# Designing a nanobody against a DUF718 domain protein

The target, a DUF718 domain protein from Pezizomycotina: MAPVRRIAQIVHLKPSAVEAYKECHANVWPEVLQQIKECNIRDYSIFFDNERTLFATFKYVGDDYEADMEKMRANPRVREWWAMTDGMQESPIPGAVSSAEGSGWWKVLDEVFYTD

The starting nanobody (VHH): EVQLVESGGGLVQPGGSLTLSCAASGFIFGKSTMAWYRQAPGKKRELVAGILATGYPYYMDSVKGRFTISRDNAKNSVYLQMNSLRAEDTAVYYCARYERQSGYGSSEKISWGQGTLVTVSS

Structure prediction before any mutation:
Amino acid sequence: MAPVRRIAQIVHLKPSAVEAYKECHANVWPEVLQQIKECNIRDYSIFFDNERTLFATFKYVGDDYEADMEKMRANPRVREWWAMTDGMQESPIPGAVSSAEGSGWWKVLDEVFYTD
Amino acid sequence: EVQLVESGGGLVQPGGSLTLSCAASGFIFGKSTMAWYRQAPGKKRELVAGILATGYPYYMDSVKGRFTISRDNAKNSVYLQMNSLRAEDTAVYYCARYERQSGYGSSEKISWGQGTLVTVSS
Repeated sequence: MAPVRRIAQIVHLKPSAVEAYKECHANVWPEVLQQIKECNIRDYSIFFDNERTLFATFKYVGDDYEADMEKMRANPRVREWWAMTDGMQESPIPGAVSSAEGSGWWKVLDEVFYTD
Repeated sequence: EVQLVESGGGLVQPGGSLTLSCAASGFIFGKSTMAWYRQAPGKKRELVAGILATGYPYYMDSVKGRFTISRDNAKNSVYLQMNSLRAEDTAVYYCARYERQSGYGSSEKISWGQGTLVTVSS
């Protein structure tokens, strides 16, 4: 069985978008949830520090991460979702374009400790 | 019983402006996400802009900076201000209302208006 890959990421949330972000994540579109599952993402959580930082963690349980991420980026409904959520966020990555384009939007963090 | 009635479409030159309006009835307007979609001949209907119940707007990249969505909860209305119009903006524009469906794996139900035609032609 392939090892589970753990990923942690951050992005900044615009102060004006805090309530909107919580609103849309209280009722995430079913097609977005389905695509996350089909792309082998599990245990996906997003935390907010109540200042500016969103922290996301998830497990990747698939065999080809890049192929699964390309499938996600190709999904029209996911692209609509990201157009909304990207507008609420500011990427900490210099030169970032969007969730759908370029080399990344959420900044990936190093794992410095893990225990089962 | 949900009714969405669009108005404001018409013929406009490239670079011109139009304001679309959508009058809504048959649901609690202030608790619904509203959106504008468009469909050009021979193409699939696509999202243009949306506005959450909280009033937060969002836009597809093709219209950012040119279109502005707004809502007036007192008038149960949603608007699309379209500036700097281009030939590729020619489409039937539809007002849409998102309704959360109960049950897993199904999309939100979207209620549609009849559409209003926008033609951008020199």

The site is mostly helical, spanning target residues between S16 and L33, including the N27–W29 loop, and between R77 and M88. It mixes nonpolar side chains such as A20, W29 and M84 with charged ones such as E23, E31 and R77.

All structures and outcomes here are computed, not measured. Numbering is sequential along each chain, without an antibody scheme. Each trial makes swaps in the template, the best binder so far, beginning with a nanobody that has no reliable predicted pose.

## Trial 1

What does Q101G do in the binder's CDR3 loop? It is predicted to boost binding. The nanobody now settles into a pose, with G101 grazing target N27. Glycine may let the loop bend or approach in a way glutamine cannot. The swap joins the template.

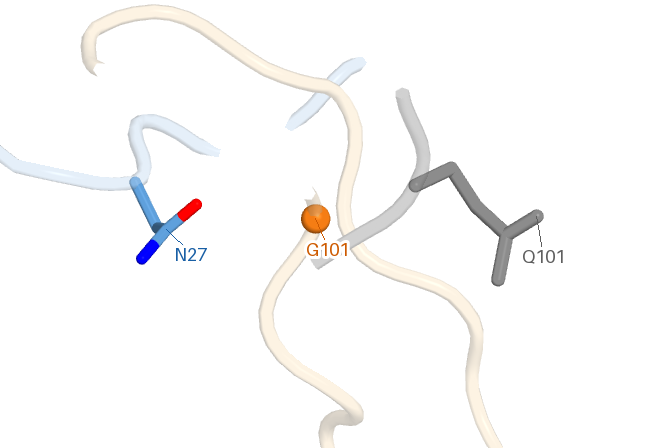
Q101G near target N27, with the old side chain in gray, the new residue in orange and the target in blue. Dashes in these pictures mark polar contacts in a single prediction; some don't hold up in repeat predictions, and the text doesn't count them.

## Trial 2

How does G103Y fare, further along CDR3? It underperforms badly in silico. G103 lightly touches target N27, whereas the tyrosine variant cannot be placed reliably. The loop may need glycine's small size or flexibility here.

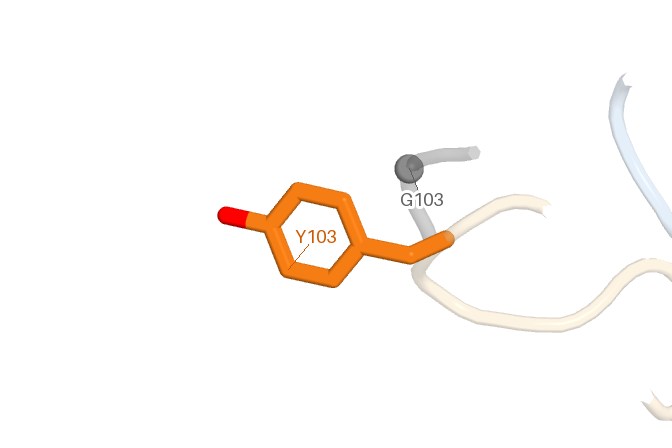
G103Y overlaid on the template's pose, with no target residue close enough to draw.

## Trial 3

What about G103R, with a long, charged side chain? Predicted binding is sharply reduced. The light contact with target N27 again gives way to an uncertain pose. Since arginine and tyrosine differ so much, losing glycine may be the shared problem.

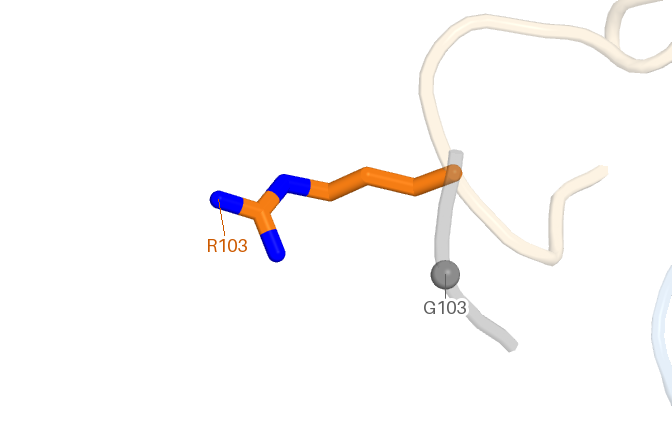
G103R overlaid on the template's pose, with no target residue in drawing range.

## Trial 4

What follows from Y58Q in CDR2? It is computed to be strongly unfavorable. Y58 rests against target M84, and with glutamine no dependable pose emerges. An aromatic ring probably suits the nonpolar methionine better than an amide does.

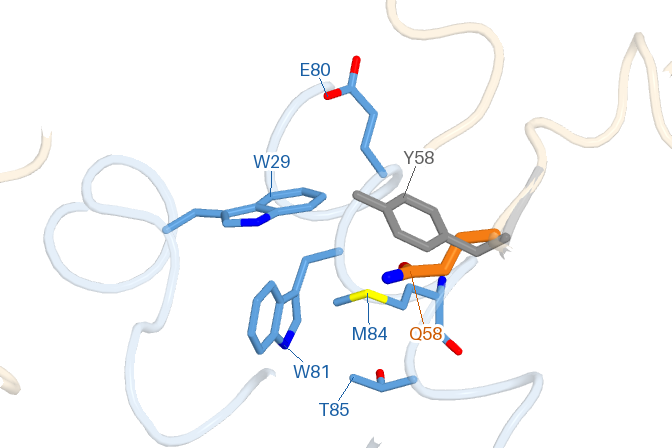
Y58Q on the template's pose, near target W29, E80 and M84.

## Trial 5

How does the CDR3 pair Y98W/S106K compare? It underperforms in silico. In the template, Y98 lies against target W29 and hydrogen-bonds to target R77, while S106 has no lasting contact. The variant's placement is uncertain, and neither swap can be blamed alone.

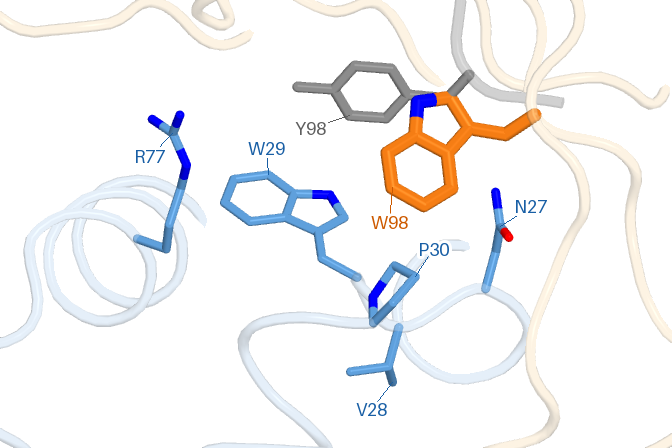
Y98W near target W29, P30 and R77.

## Trial 6

What comes of L52F/A53T in CDR2? Predicted binding is greatly improved. L52 contacts target A20 and E23, and the larger F52 also reaches C24, M84 and M88, a plausible nonpolar seat for a ring. T53 keeps alanine's backbone hydrogen bond to target E23 and adds packing and a side-chain hydrogen bond there.

Elsewhere, binder T33 gains a hydrogen bond to target E23, and binder L47 gains packing against target W29 and a backbone hydrogen bond to target E80. Binder T54 and Y56 lose hydrogen bonds to target E23 and the G87 backbone, respectively. The swaps share the credit, and both enter the template.

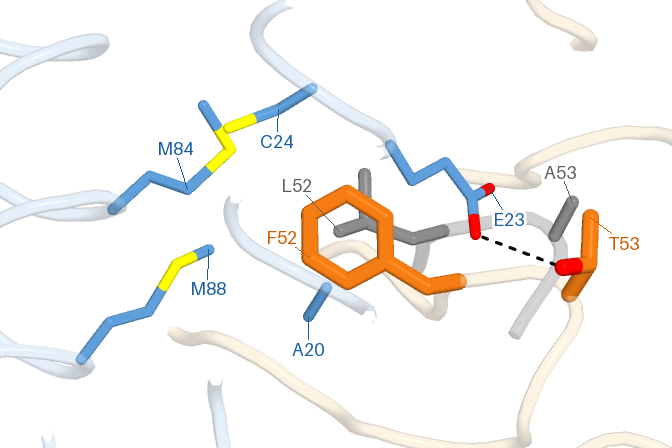
L52F/A53T with target A20, E23, C24, M84 and M88.

## Trial 7

Where does T53D/Y56L lead, also in CDR2? It is predicted to diminish binding severely. T53 bonds to target E23 and Y56 covers target S16, A17, A20 and M88, but the variant has no clear pose. Aspartate may repel the glutamate, leucine may cover too little surface, or both.

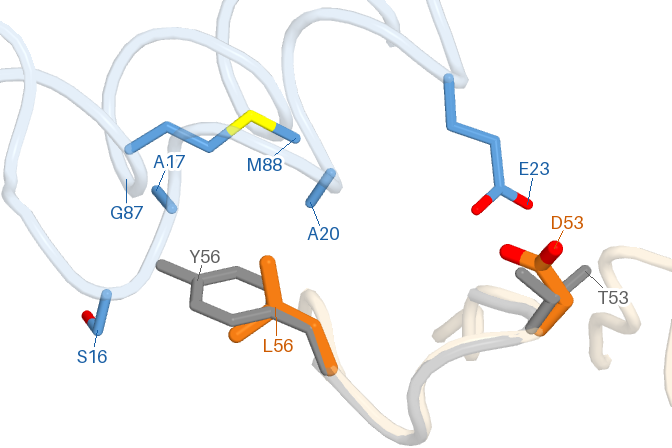
T53D/Y56L on the template's pose, near target S16, A20, E23 and M88.

## Trial 8

What does G103R do on the present template? It is computed to be highly unfavorable again. Glycine brushes target A26, while arginine finds no stable partner. So small a contact hardly explains the loss, which may reflect the shape of CDR3.

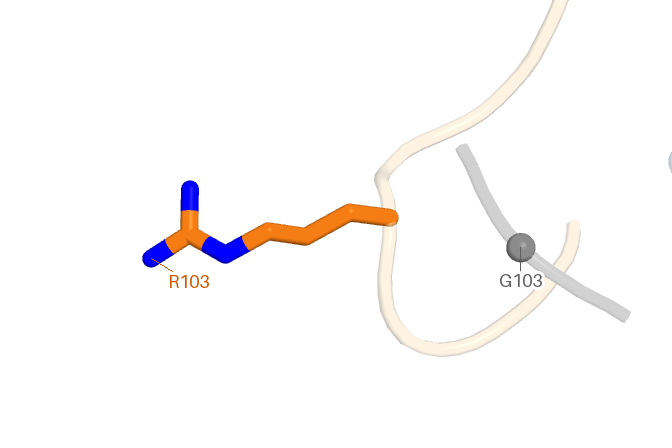
G103R with the template overlaid on the new pose and no target residue close enough to draw.

## Trial 9

How does T33N in CDR1 turn out? Predicted binding is essentially unchanged, and the template keeps T33. Asparagine also hydrogen-bonds to target E23, although binder T53 loses its bonds and packing there. The glutamate seems to accept different arrangements of donors.

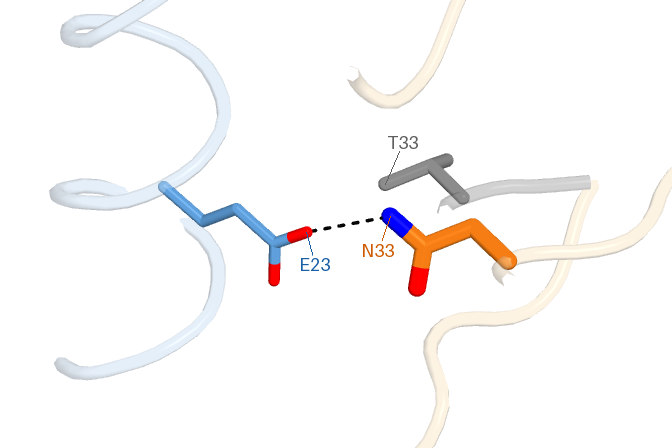
T33N beside target E23.

## Trial 10

What happens with F52H, which exchanges rings in CDR2? It underperforms in silico by a wide margin. F52 sits among target A20, E23, C24, M84 and M88, whereas histidine leaves the pose unresolved. This largely nonpolar patch probably disfavors a smaller, more polar ring.

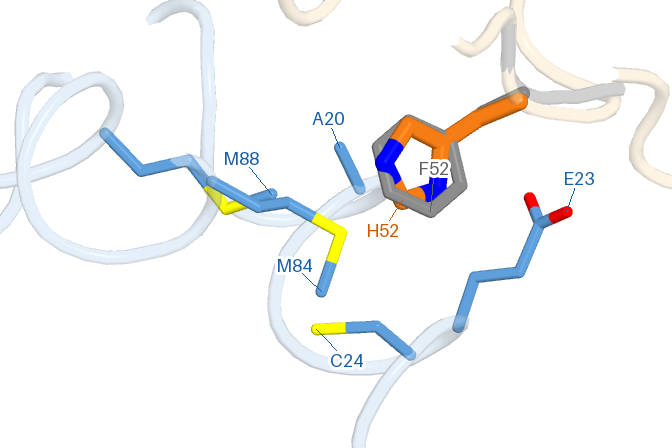
F52H on the template's pose, among target A20, E23, C24, M84 and M88.

## Trial 11

What is the effect of S106R in CDR3? Predicted binding stays about level, so the template stands. Serine and arginine both merely skim target N27 and V28, suggesting that this position lies at the rim of the interface.

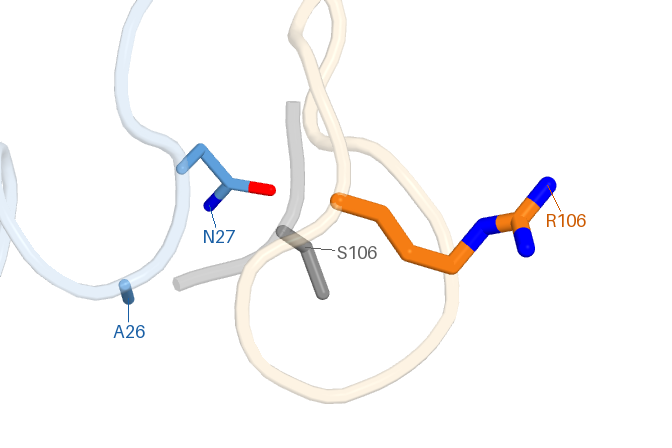
S106R near target A26 and N27.

## Trial 12

And S106M/S107H, in the same stretch? The pair is computed to be very unfavorable. Before and after, binder position 106 grazes target N27 and V28, and position 107 grazes target P30. These contacts do not explain the result.

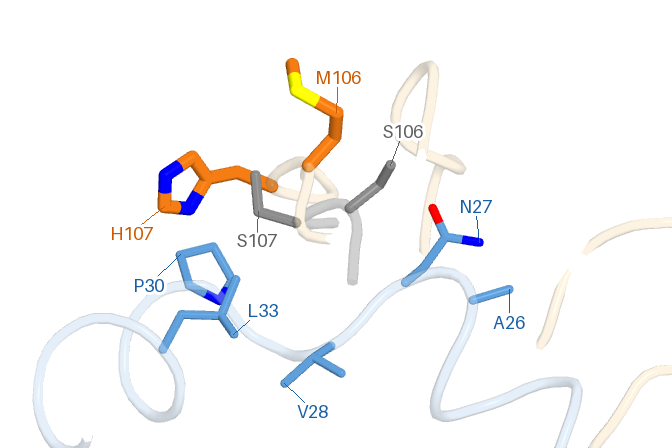
S106M/S107H near target N27, V28 and P30.

## Trial 13

How does Y56F, which removes a hydroxyl from CDR2, compare? Predicted binding is greatly reduced. Y56 lies across target S16, A17, A20 and M88, but the phenylalanine variant has no trustworthy placement. The hydroxyl appears to matter, though it shows no hydrogen bond to the target in this template.

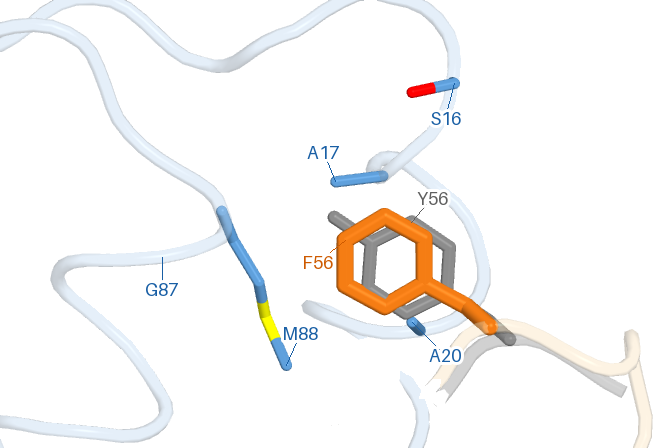
Y56F with target S16, A17, A20, G87 and M88.

## Trial 14

What does E108Y bring to CDR3? It is predicted to diminish binding steeply. E108 leans on target N27, and with tyrosine the pose becomes uncertain. A rigid ring may fit poorly beside this target loop.

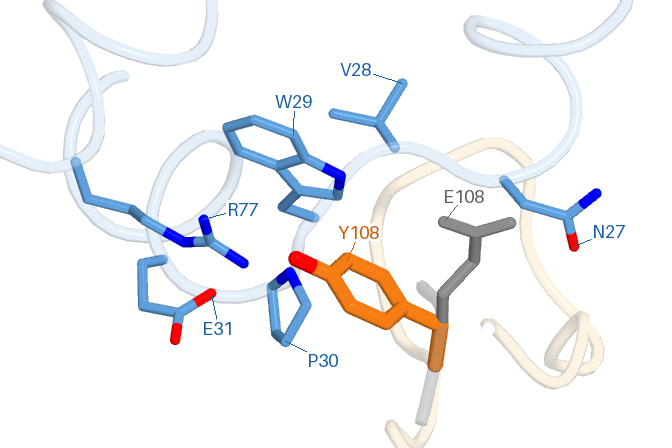
E108Y on the template's pose, near target N27, W29, E31 and R77.

## Trial 15

How does F52V/Y56Q fare in CDR2? It heavily underperforms in silico. The template's rings together cover a target surface that includes A20, M84 and M88, and without them no convincing pose appears. Lost nonpolar packing is a likely cause, though the swaps' shares are unknown.

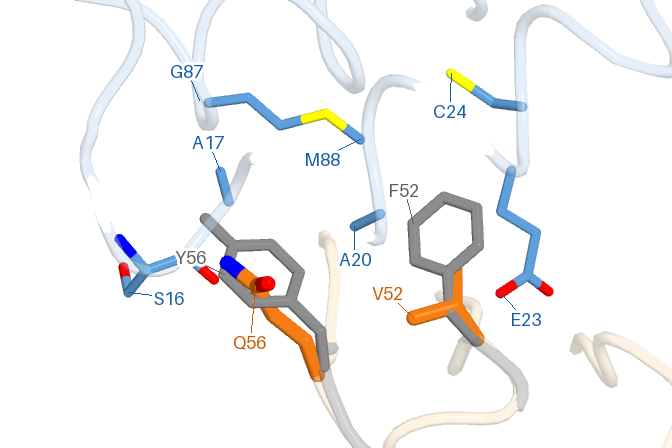
F52V/Y56Q on the template's pose, near target S16, A20, C24 and M88.

## Trial 16

What follows from Y98Q in CDR3? It outperforms the template in silico and is carried forward. Y98 presses against target W29, while Q98 only brushes target W29 and R77. The pose shifts, binder E108 stops packing against target N27, and binder E99 approaches the like-charged target E31. These changes do not explain the gain, though a slimmer residue may let the whole nanobody sit better.

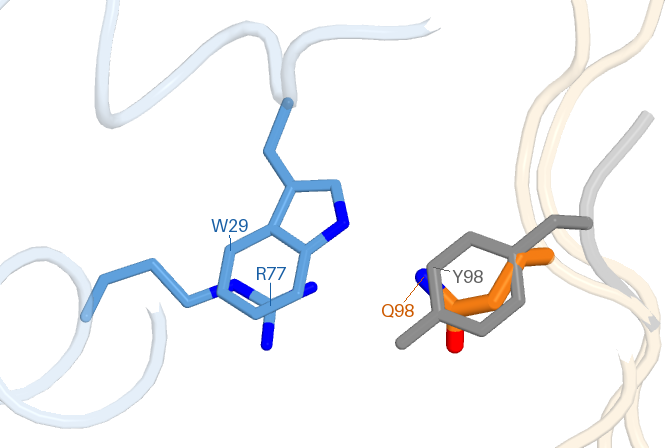
Y98Q beside target W29 and R77.

## Trial 17

What does Y56F do now that binder Q98 is present? Predicted binding is reduced, though less than before. F56 retains tyrosine's packing against target S16, A17, A20 and M88, so the contacts leave the preference for the hydroxyl unexplained.

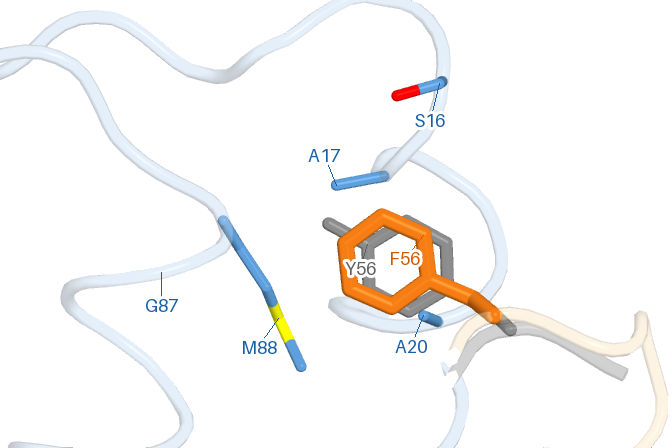
Y56F near target S16, A17, A20, G87 and M88.

## Trial 18

What comes of Y58N/Y104G, spanning CDR2 and CDR3? It is computed to be strongly unfavorable. Binder position 58 trades packing against target M84 for contact with target W29 and a hydrogen bond to target R77. G104 skims target H25 and A26, whereas Y104 has no persistent contact.

The pose shifts, costing binder Y37 its hydrogen bond to target R77, and binder L47 its packing against target W29 and backbone bond to target E80. The new contacts apparently fail to compensate, but the swaps' effects cannot be separated.

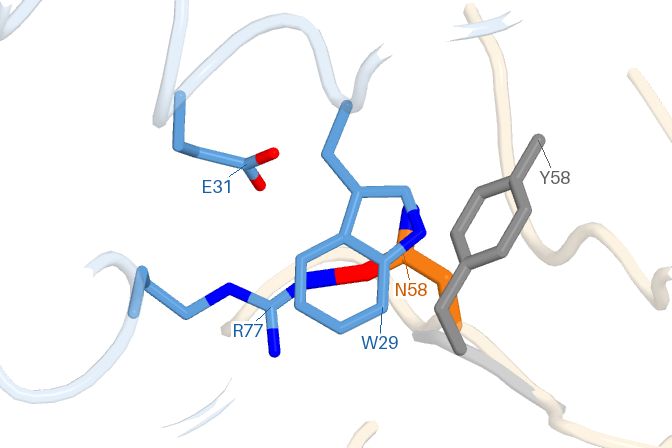
Y58N near target W29, E31 and R77, with the template overlaid on the new pose.

## The resulting design

The best design carries L52F/A53T/Y98Q/Q101G, has a confidently predicted interface and far outperforms the start in silico.

Its sequence: EVQLVESGGGLVQPGGSLTLSCAASGFIFGKSTMAWYRQAPGKKRELVAGIFTTGYPYYMDSVKGRFTISRDNAKNSVYLQMNSLRAEDTAVYYCARQERGSGYGSSEKISWGQGTLVTVSS

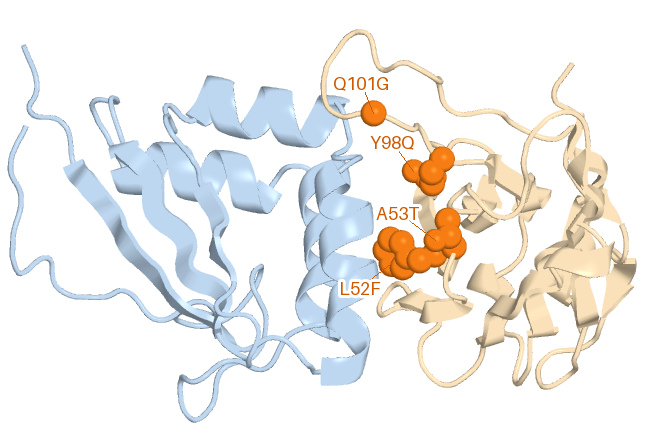
The final complex, with the target pale blue, the binder pale orange and side chains that differ from the start as orange spheres.

## What this target wants

The predictions favor aromatic CDR2 residues over the target's A20, M84 and M88 surface: phenylalanine at binder position 52 and tyrosines at 56 and 58. For target E23, they favor neutral hydrogen-bond donors, with threonine at binder position 53 and threonine or asparagine at 33. The binder's framework also takes part, though no swap tests it: Y37 bonds to target R77, L47 meets target W29 and E80, and M60 meets target E80 and A83.

In CDR3, the predictions prefer glutamine to tyrosine at 98 and favor glycine at 101 and 103. The backbone of binder G101 hydrogen-bonds to target N27, binder S102 bonds to the backbone of target A26, and binder E99 rests on target P30.

In the binder, the predictions disfavor bulk at 103, tyrosine at 108, removal of the Y56 hydroxyl, and smaller or more polar replacements for the CDR2 rings.